Engineer: The binder covers a surface of Redoxin, from unclassified Methylomonas, made mostly of loops, with some helix and strand.

The target sequence is MSMSAPPPSAVLIAVLTLSIPALAENNVVPACVYTTMDSQPATPLHNYQGKVVYLDFWASWCGPCVESFPFMNQLHTDLHSQGLEVVAVNLDEDLADGQAFLAQHPPKFTVVADADQQCARQLALKAMPSTYLIDRKGIIRATHLGFRAGEAAEFRKTVEAVLKEAP

The starting minibinder, 86 residues long, is MKKKKRKYSKFQLPEGLDEDTRLSTPIFHIKRTKLEMKRLLKELKEEAKNGKNPEEMKELAEEFEEEYEYFKEAHEALKKEVEKLQ

How do they meet?

Analyst: Every structure and binding effect here is computed, not measured. Along the binder's first helix, F28 rests against the target's hydrophobic W61, L91, L125 and M128, while binder S24, T25 and H29 hydrogen-bond to the target backbone at M128 or K126. In the preceding loop, P14, G16 and L17 lie along target K126, A127, L145 and R148.

Engineer: Each round is compared with the best design so far, the parent. What does S9G+E36N do?

Analyst: It is predicted to strengthen binding and becomes the parent. Binder loop position 9 has no stable contact either way. On the first helix, E36 forms a salt bridge with target R121, which neutral N36 only grazes. Binder K34 also loses its bridge to target E93. These losses don't explain the gain, and neither replacement can be credited alone.

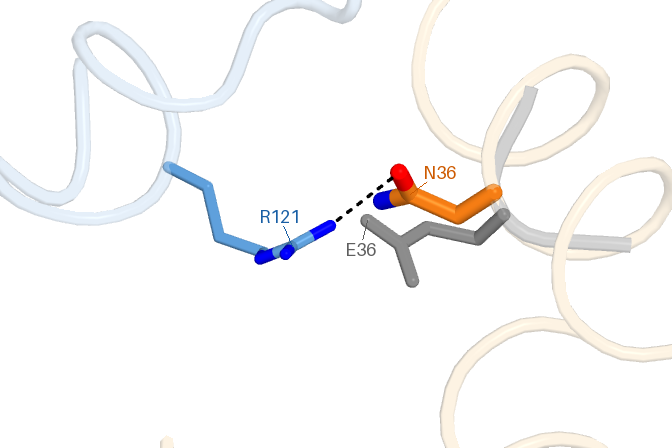
Binder replacement E36N beside target R121, with the old side chain gray, the new one orange and the target blue. Here and below, any dashes link polar atoms that lie close in one sampled model; the text goes by what most predictions agree on, which may be fewer bonds.

Engineer: How about F28Y+L35I, both on the first helix?

Analyst: Expected affinity is about the same, so the parent stays. Binder Y28 keeps phenylalanine's hydrophobic partners, suggesting room for an added hydroxyl. Binder I35 retains target Q117 and exchanges D116 for E93.

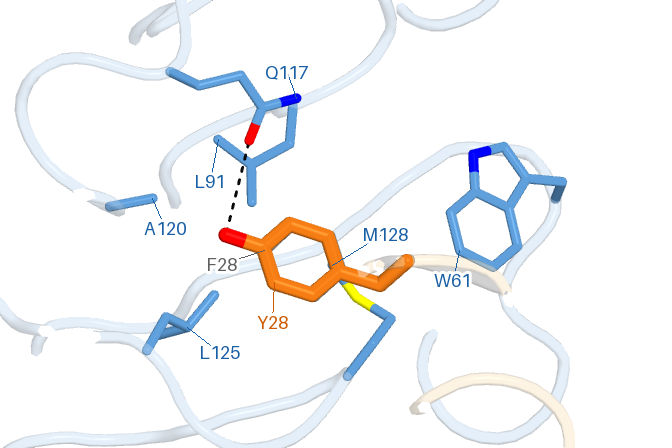
F28Y among target W61, L91, L125 and M128.

Engineer: What comes of Y8W+S24Y+H29E?

Analyst: The modelled interaction gets weaker. Binder loop residue 8 moves from target A124 to R121, bonding to its backbone, and binder E67 gains a salt bridge with R121. However, binder Y24 gives up serine's hydrogen bond to target M128 and lies against W61, C62, G63 and P64. Binder E29 loses histidine's bond to target K126 and merely brushes L125. The lost backbone bonds may outweigh the gains.

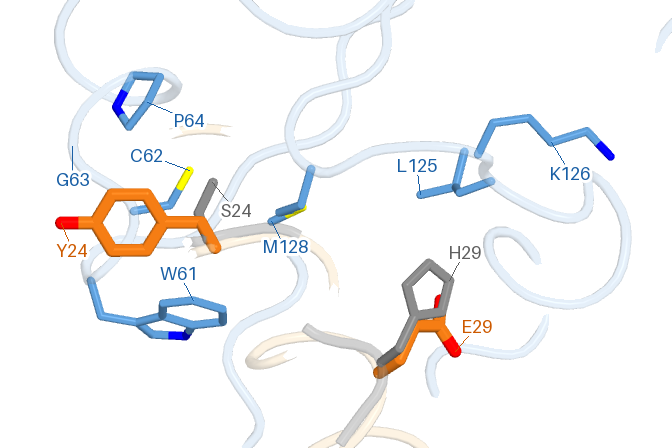
S24Y and H29E with target W61, P64, L125, K126 and M128.

Engineer: And T25F+K31F, on the first helix?

Analyst: This is expected to reduce affinity sharply, and no reliable bound arrangement emerges. In the parent, T25 touches target A127 and bonds to the M128 backbone, while binder K31 lies against target W61. Phenylalanine is bulkier than threonine and lacks its hydroxyl, a plausible cause, though either replacement could be responsible.

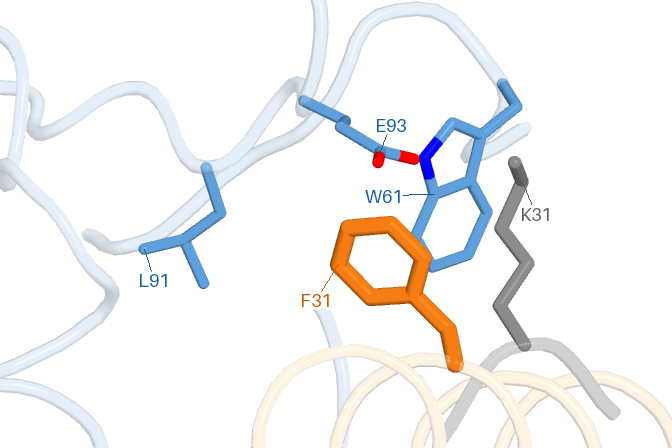
K31F near target W61, L91 and E93.

Engineer: What does R39F do, farther along that helix?

Analyst: Predicted binding hardly changes. Binder R39 sits near target R121, positive beside positive. Phenylalanine removes that pairing and contacts target D116, with no evident benefit.

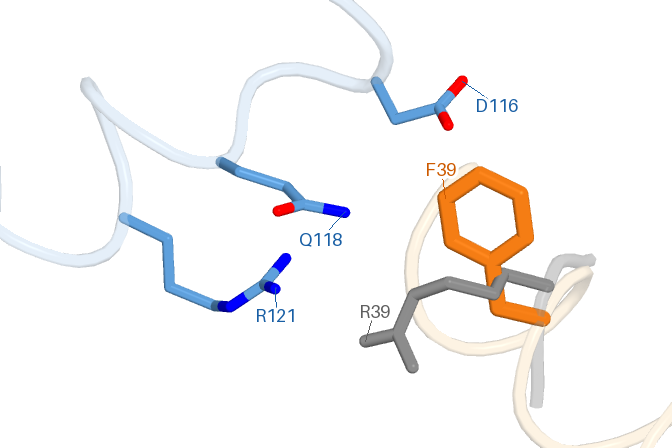
R39F with target D116, Q118 and R121.

Engineer: How does the round with S24L+K31I+R39L fare?

Analyst: It is predicted to weaken binding. Binder L24 touches target W61, C62, P64 and M128, but cannot make serine's hydrogen bond. Binder I31 keeps target W61 and adds E93, while binder L39 skims target D116 and Q118. Elsewhere, binder H29 loses its bond to target K126, and target R121 gains both a salt bridge with binder E67 and a like-charged neighbour in binder R32. Lost backbone bonds are again a possible cause.

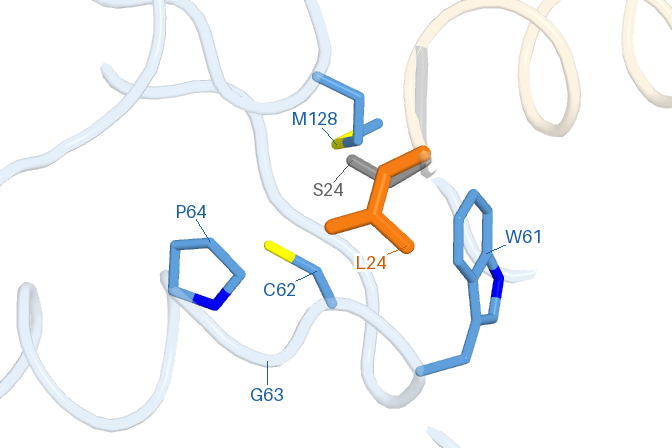
S24L near target W61, C62, P64 and M128, with the old binder laid onto the new pose.

Engineer: What about T21V+H29L+L35R, all on the first helix?

Analyst: The modelled interaction gets much weaker, and the binder cannot be placed with confidence. The parent's T21 touches target G146, its H29 bonds to target K126, and its L35 meets target D116 and Q117. Valine and leucine remove hydrogen-bonding groups, while arginine adds length and charge. Any of these might do the damage.

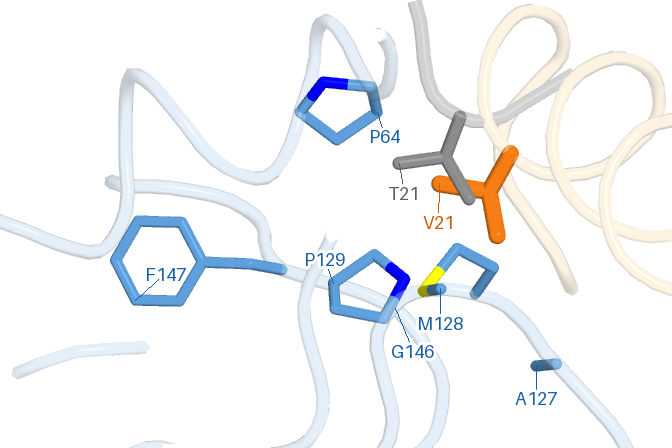
T21V amid target P64, M128, P129, G146 and F147.

Engineer: And L35I by itself?

Analyst: Expected affinity stays level, and the parent is kept. As before, binder I35 contacts target E93 and Q117 in place of D116 and Q117. The position seems to accept either branching pattern.

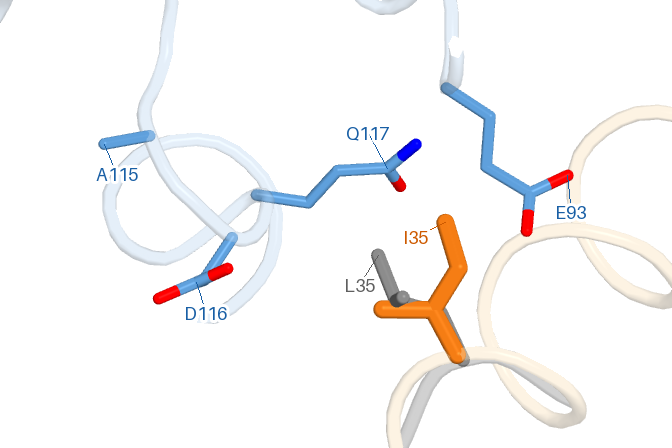
L35I beside target E93, D116 and Q117.

Engineer: What happens with R39V?

Analyst: It leaves predicted binding essentially unchanged. Valine removes the binder's positive charge near target R121 and makes no lasting contact. Taken with R39F, this suggests that the repulsion costs little.

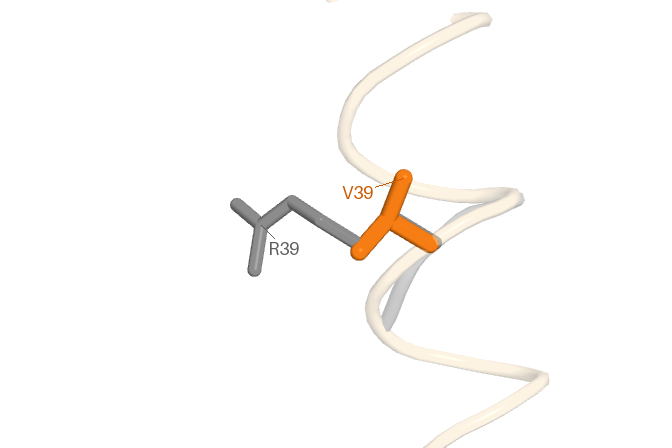
R39V with the old binder laid onto the new pose, and no target residue close enough to draw.

Engineer: How does G16I, in the loop, turn out?

Analyst: It is predicted to weaken binding greatly. The backbone of binder G16 hydrogen-bonds to target R148, whereas isoleucine there holds no steady contact. Glycine can adopt backbone angles that a branched residue resists, so the loop probably needs that freedom to make the bond.

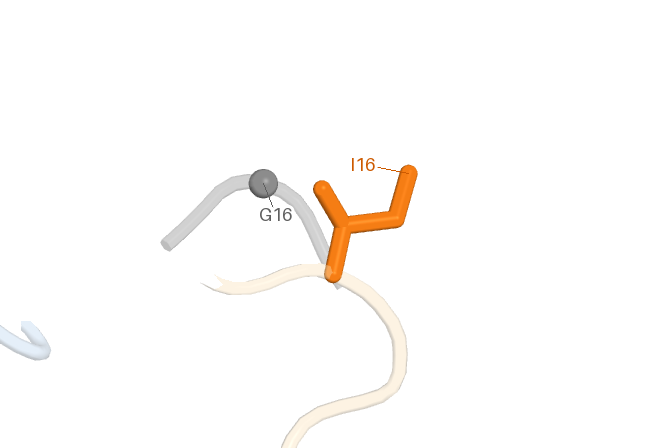
G16I, with no target residue near enough to be shown.

Engineer: What is the result of L17K+F28L?

Analyst: Expected affinity falls steeply, with no dependable model of the complex. The parent's loop residue L17 leans on target L145, and its F28 covers target W61, L91, L125 and M128. Lysine brings charge to a nonpolar contact, and leucine offers less surface than a ring. Both could hurt, but their shares are unknown.

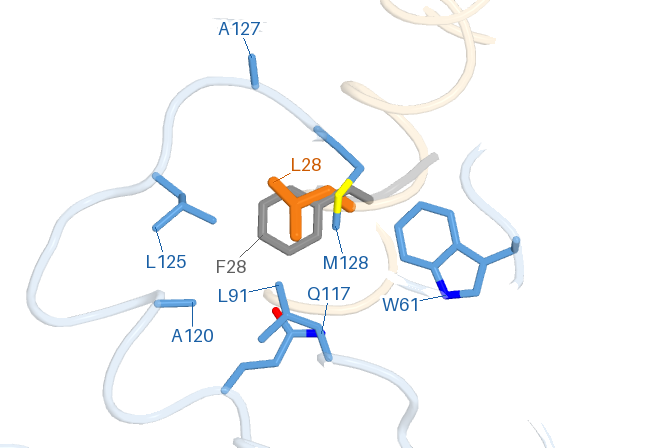
F28L among target W61, L91, L125 and M128.

Engineer: What does T21S do, early in the first helix?

Analyst: It is expected to enhance affinity, and joins S9G+E36N in the parent. Where binder T21 presses on target G146, the smaller serine only brushes P64, M128, P129, G146 and F147. Binder D18 gains a hydrogen bond to the target's F147 backbone. Removing a methyl group may let the neighbouring loop settle closer.

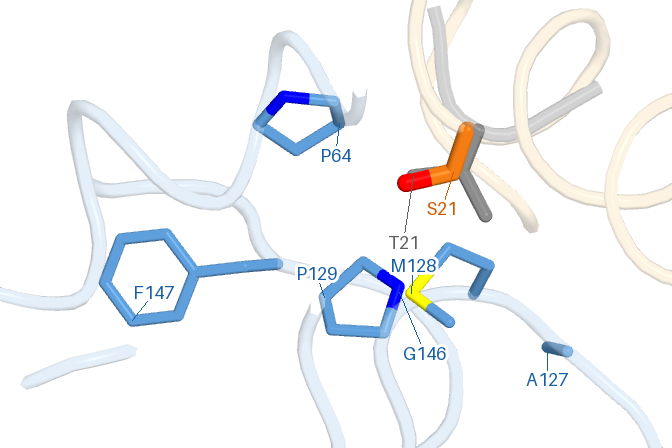
T21S amid target P64, M128, P129, G146 and F147.

Engineer: And R6D+D18Q, both at loop positions?

Analyst: The modelled interaction becomes far weaker, leaving the binder's placement uncertain. The parent's R6 scarcely reaches target Q122 and A124, while its D18 bonds to target F147 and lies against R148. Longer, uncharged glutamine may fit poorly beside that arginine, although the charge reversal at binder position 6 could also matter.

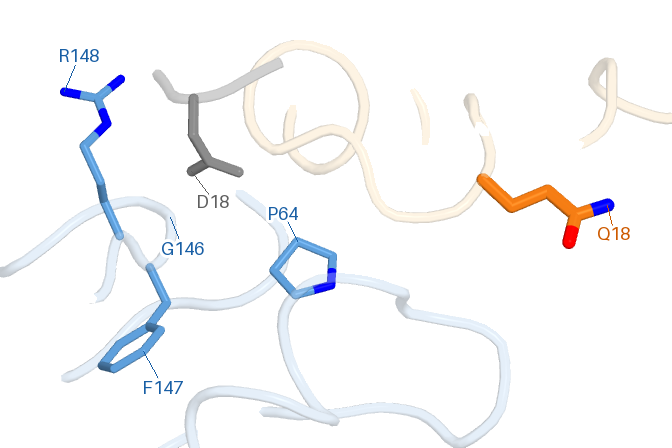
D18Q near target P64, G146, F147 and R148, with the variant laid onto the earlier design's pose.

Engineer: How does the round with R32S+L35I+E56I go?

Analyst: It is predicted to strengthen binding, and all three replacements enter the parent. On the first helix, R32 only grazes target Q117, whereas serine hydrogen-bonds to Q117 and R121. Binder I35 again trades target D116 for E93, and position 56, on the second helix, has no stable contact before or after. Binder L17 gains target A127. Target R121 gains contact with binder N36 and a salt bridge with E67, and no longer has binder R39 close by. A small, neutral side chain at 32 plausibly suits this arginine. L35I made little difference earlier, but R32S is not isolated from E56I.

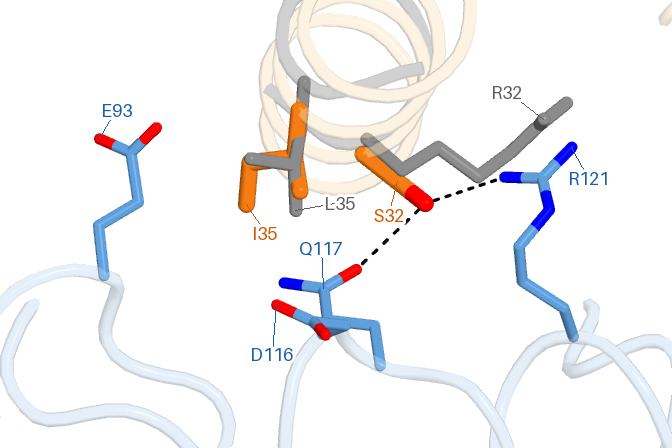
L35I and R32S with target E93, D116, Q117 and R121.

Engineer: What about P14V+K31W?

Analyst: The pair is expected to reduce affinity greatly. In the binder loop, V14 keeps proline's contacts with target K126 and L145. On the helix, residue 31 leaves target W61 for E93. Binder H29 switches its backbone partner from target K126 to L125, and binder N36 loses target R121, while binder S24 gains target W61 and binder F28 gains target Q117. Bulky tryptophan may shift the helix, or the loop may miss proline's rigidity.

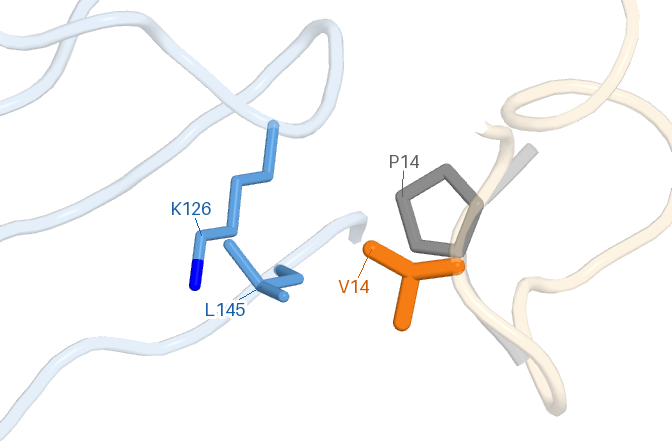
P14V beside target K126 and L145.

Engineer: Which design is best overall?

Analyst: The one carrying S9G+T21S+R32S+L35I+E36N+E56I. Its modelled interaction is much stronger than the starting design's, and its interface is predicted with confidence.

Its sequence is MKKKKRKYGKFQLPEGLDEDSRLSTPIFHIKSTKINMKRLLKELKEEAKNGKNPEIMKELAEEFEEEYEYFKEAHEALKKEVEKLQ

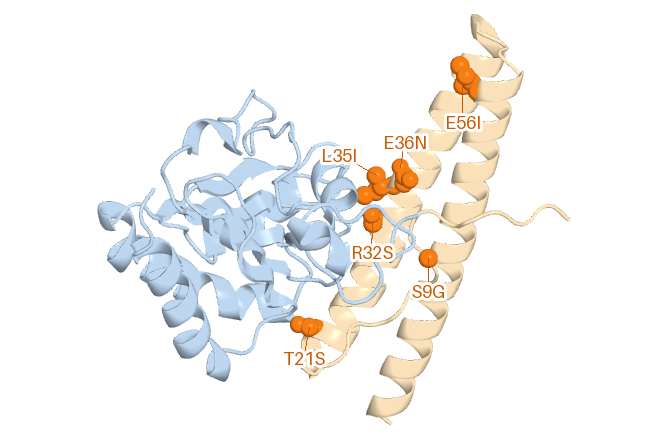
The whole final complex, with the target pale blue, the binder pale orange and side chains that differ from the start as orange spheres.

Engineer: What does this target want from a binder?

Analyst: The predictions favor a hydrophobic centre with hydrogen bonds to the target backbone beside it. Binder position 28 suits an aromatic ring, phenylalanine or apparently tyrosine, against target W61, L91, L125 and M128, with binder I27 and K31 also lying along that tryptophan. Small hydroxyl side chains at binder 24 and 25, and histidine at 29, supply the bonds to target M128 and K126.

In the binder loop, they favor glycine at 16, alongside P14, nonpolar L17 and D18, with serine nearby at 21. Near target Q117 and R121, the best design uses neutral, polar side chains at binder 32 and 36. Position 35 takes leucine or isoleucine, and 39 tolerates varied chemistry.

The predictions argue against a large branched residue at binder 16. They also disfavor bulk at 24 or 25, aromatics at 31, charge at 17, and giving up P14, D18, H29 or the ring at 28, though these warnings are less certain because they come from combined replacements.